The target is a type II toxin-antitoxin system RelE/ParE family toxin from an unclassified Brevundimonas.

Target sequence: MKDEARLKFTARARRDLDGARAWLMQPGSGRKAHNRYVAILRALLDLQHHPLRWATSEHIGVRKRSVEGHSLLYQISRDGEFVTVLRIFGPYQDRTSL

Starting nanobody, numbered sequentially along the chain: QVQLQESGGGLVQAGGSLRLSCAVSGITVSTYATYWYRQAPGKQRELVAIIGKYGFIIYADSAKGRFTISRDNTKNTVYLQMDNLKPEDTAVYYCNAYRGGADYWGQGTQVTVSS

Predicted structure:
């Protein structure tokens, strides 16, 4: 029924996104790193569309979408109105805590 | 048929301002994420700013504090207000509307900033 949701970020997810930008967009980064950062942004925004498409994670009530070596962890509100991004884990990052 | 048409580019002196418009037809722009990119001759295209479906906004580092993205849903138009322009802002500026599976581009508008 609801397959469109509004996107929110936790404070930690915003910091995770800033970290991804800093890593991928650092001076000397090439076209591939830029394209990866843009792909991550597009994947985050696309969570608003059909957010149940992606698999559940090991954390109860938390879903995971993988893109460009990053894991986007999010929750869908009970009424389906909101998608909240909880974490954005990069490659080789410790992923044991939310 | 979907069309994105940029306008508002031109020649401006350093320190000046321009407002770019991306007029959209054939889709409801507020249901898409809209991106501004720019590309200088001989350089790779780079992201400038994003405005998301519900107004979520992201700026590239080069744009923060100087550029403002906005959307007027009644005119189906996205804007990029560019202040304190520098010669390194000289580029063709493109708008892009994207929503999973749909990827529409404008033709671009030239911005030239002289010293």
């Amino acid at each position: 029924m609801k397959d469109e949701a509004r996107l929110k970020f936790t404070a930690r997810a915003r910091r995770d996104l800033d970290g991804a930008r800093a890593w991928l967009m650092q001076p000397g980064s090439g076209r591939k790193a830029h394209n990866r950062y843009v792909a991550i942004l597009r994947a985050l925004l696309d969570l608003q569309h059909h957010p149940l498409r992606w698999a559940t994670s090991e954390h109860i009530g938390v879903r995971k979408r993988s893109v460009e070596g990053h894991s986007l962890l999010y929750q869908i509100s009970r009424d389906g109105e909101f998608v909240t991004v909880l974490r954005i884990f990069g490659p080789y990052q410790d992923r044991t805590s939310l | 048929q979907v069309q994105l048409q940029e306008s508002g580019g031109g020649l401006v002196q350093a320190g000046g301002s321009l407002r770019l418009s991306c007029a959209v037809s054939g889709i409801t722009v507020s249901t898409y994420a809209t991106y501004w990119y720019r590309q200088a001759p001989g350089k790779q295209r780079e992201l400038v700013a994003i405005i998301g479906k519900y107004g979520f906004i992201i700026y590239a580092d080069s744009a923060k504090g100087r550029f403002t993205i906005s959307r007027d849903n009644t005119k189906n138009t996205v804007y990029l207000q560019m202040d304190n322009l520098k010669p390194e802002d000289t580029a063709v500026y493109y708008c892009n509307a994207y929503r999973g599976g749909a990827d529409y581009w404008g033709q671009g508008t030239q911005v030239t900033v002289s010293s």

Every structure and outcome described here was computed, and none rests on a binding measurement.

The first variant carried Y54K, in the binder's CDR2, and was predicted to be strongly deleterious. The tyrosine had rested against R6, on a strand of the target, and with lysine the complex could not be modelled reliably. Trading a ring for a positive charge beside an arginine may have been costly in this setting. The starting design remained the incumbent.

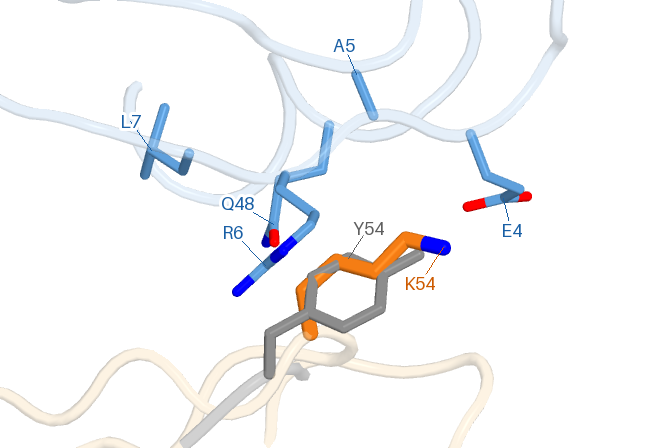
Y54K near target E4, R6 and L7, with the old side chain gray, the new one orange and the target's residues blue. These views use one predicted model apiece and draw its polar contacts as dashes; the text counts only contacts that most of the models share.

Together, Y35H in CDR1 and F56T in CDR2 were predicted to be harmful. The binder's Y35 had lain against the target's helical R42, and its F56 against the target's F9. Both replacements were smaller and probably covered less surface, but the variant's placement was too uncertain to show which mattered.

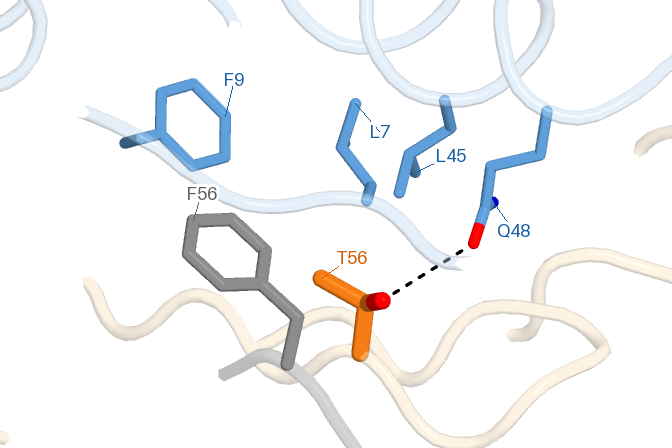
F56T with target L7, F9 and L45.

The CDR3 edits R99Y and D103Y were predicted to be neutral, and were not kept. The binder's R99 had only grazed target D46 and H49, and tyrosine there found no lasting partner. Position 103 exchanged a salt bridge with target R42 for contact with target R78. Because the nanobody bound in a different orientation, the tie said little about the value of that bridge in the original arrangement.

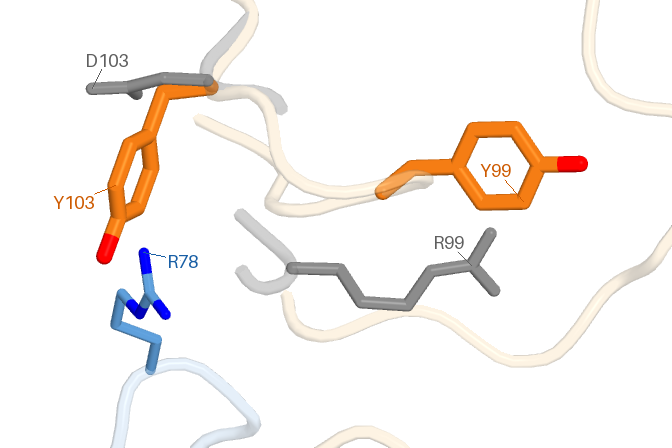
D103Y and R99Y with target R78, the old binder laid onto the new pose.

With I50W in CDR2, the nanobody was expected to be a much weaker binder. The isoleucine had met L41 on the target's helix, a natural pairing of aliphatic side chains. No dependable complex emerged with tryptophan, whose double ring was probably too large for the space.

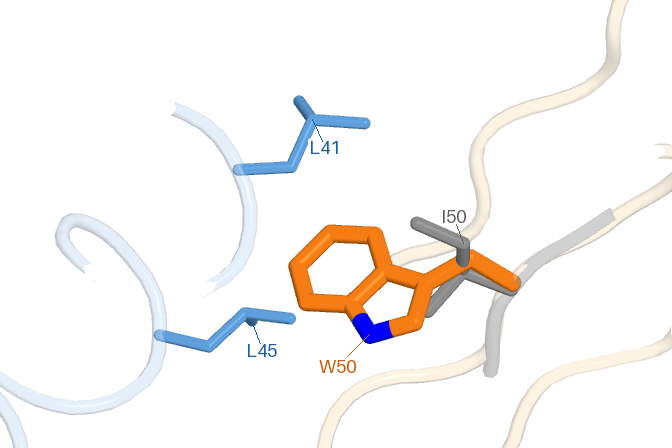
I50W laid onto the earlier design's pose, with target L41 and L45.

K53H, also in CDR2, was predicted to be beneficial. The lysine had formed a salt bridge with target E4, whereas histidine leaned against H49 in a target loop. Exposed salt bridges often contribute little because water competes for both charges, so packing may have been worth more here. This variant became the incumbent.

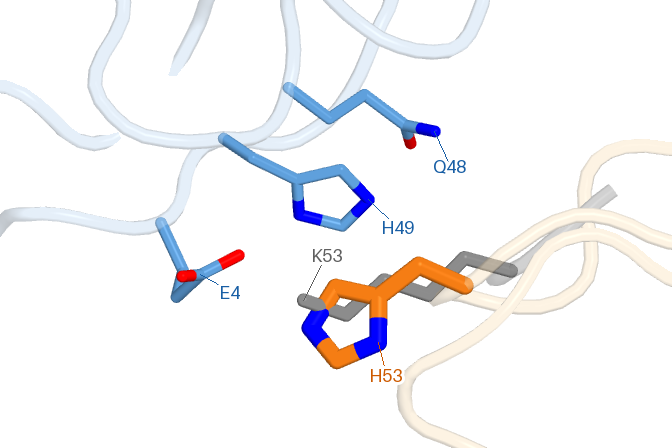
K53H with target E4, Q48 and H49.

The pair H53L and F56I was predicted to be helpful. Leucine at 53 kept the contact with target H49, extended it to E4 and Q48, and made a backbone hydrogen bond to Q48. Isoleucine at 56 still touched target L7 and L45 but no longer reached F9. Elsewhere, binder Q44 met target R31, and binder R99 hydrogen-bonded to target H49. The fuller fit at 53 was a plausible source of the gain, although neither edit was tested alone. Both were carried forward.

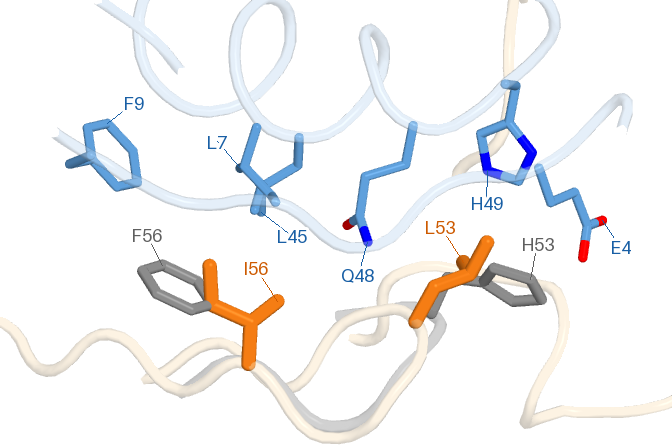
H53L and F56I with target E4, L7, F9, L45, Q48 and H49.

Combining I50P with L53V was predicted to be very harmful, and left the binding mode unresolved. The binder's I50 had covered target L41 and L45, while its L53 had lain among target E4, Q48 and H49. Proline may have distorted the strand leading into the CDR2 loop, and the shorter valine may have fallen short of leucine's partners.

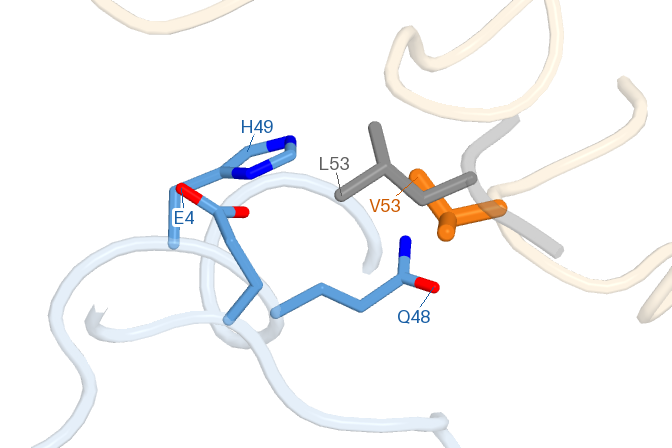
L53V with target E4, Q48 and H49.

A variant with Y35R and I50F was expected to be a far weaker binder. No trustworthy complex was obtained, but arginine would have put a like charge beside target R42, where the tyrosine had packed. Phenylalanine may also have crowded target L41 and L45, as suspected for tryptophan at the same position.

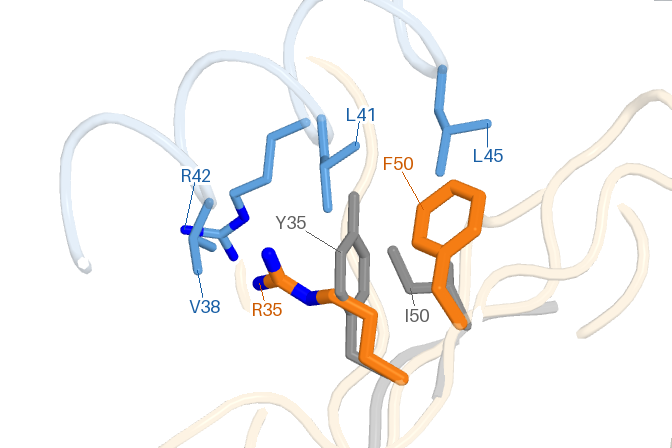
I50F and Y35R laid onto the earlier design's pose, with target V38, L41, R42 and L45.

I58L in CDR2 and R99K in CDR3 were jointly predicted to be deleterious. The nanobody shifted, and position 58 left target L45 for R21, M25 and Y37. Lysine at 99 retained arginine's salt bridge with target E4 and its contact with H49, but not the hydrogen bond to that histidine. The binder's L53 lost its hold on target E4 and its backbone bond to Q48, and new CDR1 contacts with those residues apparently did not compensate. Even conservative edits could thus move the whole interface.

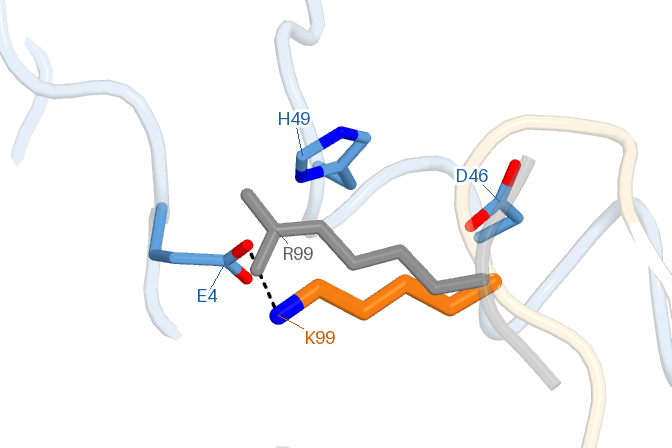
R99K with target E4, D46 and H49.

Y54K, this time accompanied by the reversion I56F, was predicted to be beneficial. Tyrosine at 54 had touched target A5 and R6; lysine also reached E4 and formed a backbone hydrogen bond to R6. The restored phenylalanine regained target F9, and binder A33 settled against target L45. Binder salt bridges from D61 to target R21 and from R99 to target E4 disappeared, as did the like-charge approach of binder K64 to R21. Both edits entered the incumbent.

This design differed from the first variant only in having leucine instead of lysine at 53. The effect of K54 therefore depended on its neighbor, perhaps because adjacent lysines repelled each other or because leucine held the loop in a better position.

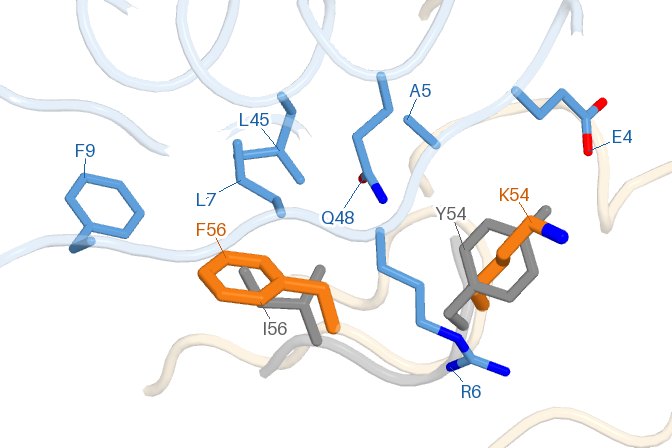
Y54K and I56F with target E4, A5, R6, L7, F9 and L45.

The single edit L53P was predicted to be severely deleterious. Proline touched target Q48 and H49 but lacked leucine's contact with E4 and its backbone bond to Q48. Binder K54 also lost its bond to target R6, and binder F56 parted from target L45. Proline has no amide hydrogen and restricts the backbone, so it probably reshaped the loop. The salt bridges from binder D61 and R99 returned without rescuing the variant.

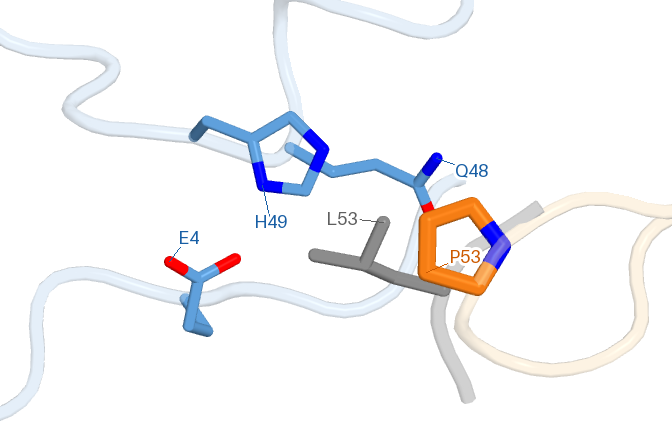
L53P with target E4, Q48 and H49.

R99G with G100P was predicted to be highly harmful. Glycine at 99 gave up the contact with target H49, and although proline at 100 took it over, the backbone hydrogen bond to target D46 was gone. The salt bridge between binder D103 and target R42 also broke, and binder A33 and F56 left target L45. A changed CDR3 backbone could have accounted for such widespread losses.

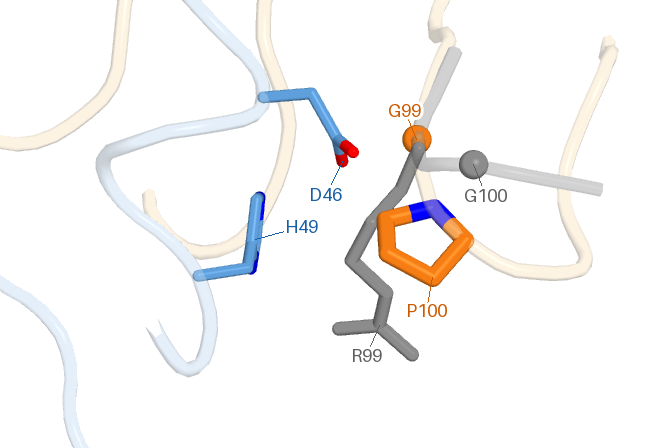
G100P and R99G with target D46 and H49.

Introducing L53R and D103W gave what was expected to be a much weaker binder, with no well-defined position on the target. Tryptophan could not replace the aspartate's salt bridge with target R42. Arginine, in place of the leucine that had fitted against target E4 and Q48, restored a positive charge next to binder K54. Either change could have been responsible.

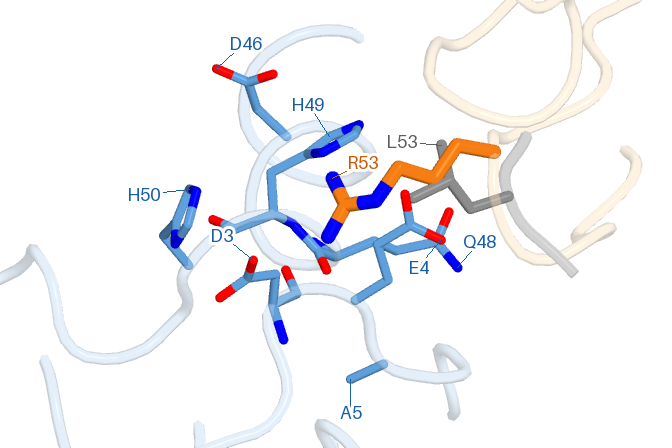
L53R laid onto the earlier design's pose, with target E4, Q48 and H49.

For Y32G in CDR1 together with L53F, the predicted effect was strongly deleterious. The binder's Y32 had no persistent target contact, but it may have supported its loop in a way glycine could not. Phenylalanine may have been too bulky for leucine's place beside target E4 and Q48. The modelled complex was too doubtful to distinguish these explanations.

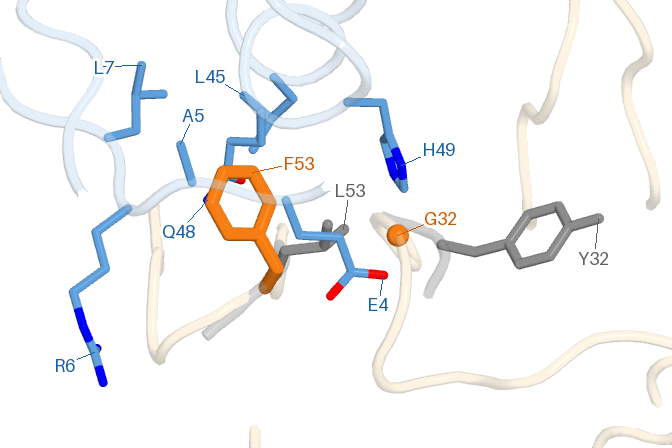
L53F and Y32G laid onto the earlier design's pose, with target E4, Q48 and H49.

Y32F and F56Y were predicted to be harmless, though no improvement. Position 32 still made no regular contact with the target. Tyrosine at 56 preserved the packing against target L7, F9 and L45 and added a hydrogen bond to R14, while binder A33 slipped off L45. Keeping both rings seemed sufficient, and the incumbent stood.

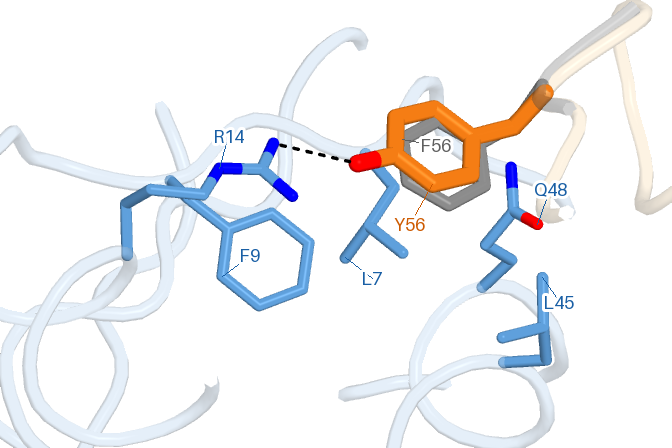
F56Y with target L7, F9, R14 and L45.

The variant bearing Y35V and R99Y was expected to bind far more weakly, and could not be placed with any certainty. Valine removed the ring that had lain against target R42, and tyrosine replaced the arginine that had touched target H49. R99Y had appeared in a neutral variant, which cast suspicion on Y35V, although that variant had bound in another orientation.

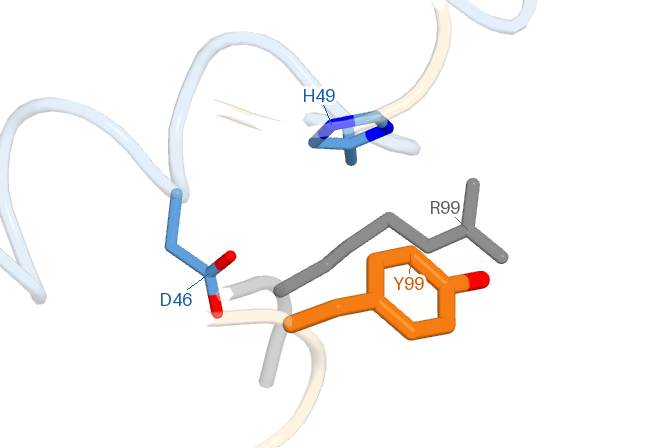
R99Y laid onto the earlier design's pose, with target D46 and H49.

K54F was predicted to be neutral. Phenylalanine lay along target E4, A5 and R6 as lysine had, without the backbone hydrogen bond to R6. With leucine at 53, neither that bond nor the positive charge appeared essential, and the incumbent kept its lysine.

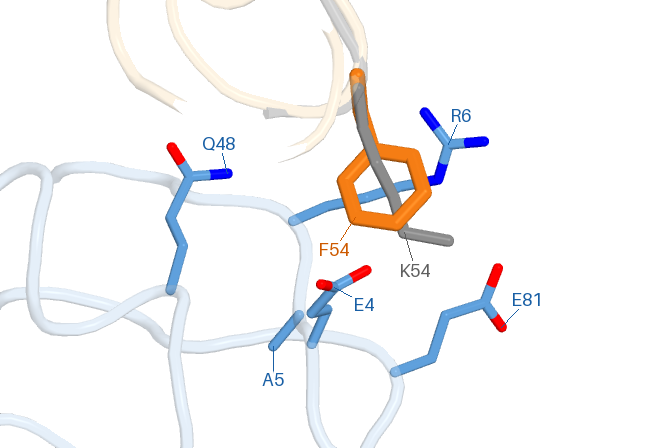
K54F with target E4, A5 and R6.

The best design overall carried just K53L and Y54K relative to the start. It was expected to be a much stronger binder, and its interface was modelled with confidence.

Final sequence: QVQLQESGGGLVQAGGSLRLSCAVSGITVSTYATYWYRQAPGKQRELVAIIGLKGFIIYADSAKGRFTISRDNTKNTVYLQMDNLKPEDTAVYYCNAYRGGADYWGQGTQVTVSS

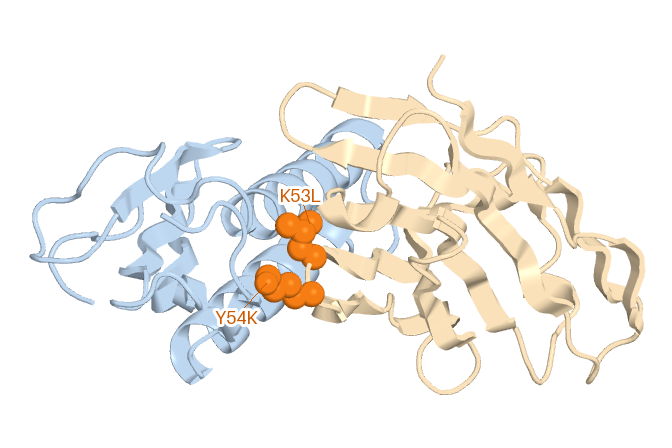
The whole final complex, with the target pale blue, the binder pale orange and the side chains that differ from the start as orange spheres.

The predictions favor a binder that covers the target's hydrophobic L7, F9, L41 and L45 with a small A33, an aliphatic I50 and preferably phenylalanine or tyrosine at 56. They favor leucine at binder position 53, fitted against target E4 and Q48 with its backbone bonded to Q48. Given that leucine, position 54 can use either lysine or phenylalanine to lie along target E4, A5 and R6.

On the polar side, the favored arrangement surrounds target R42 with the binder's aromatic Y35 and Y98, hydrogen-bonding N96 and acidic D103. Binder R99 rests against target H49, the backbone of binder G100 bonds to target D46, and framework Q44 meets target R31 and H34.

The predictions argue against tryptophan at binder position 50, proline at 53, and lysines at both 53 and 54. More tentatively, because the edits came in pairs, they discourage replacing Y35, putting phenylalanine or proline at 50, valine, arginine or phenylalanine at 53, or proline at 100. Overall, they favor close packing and intact loop backbones over additional salt bridges.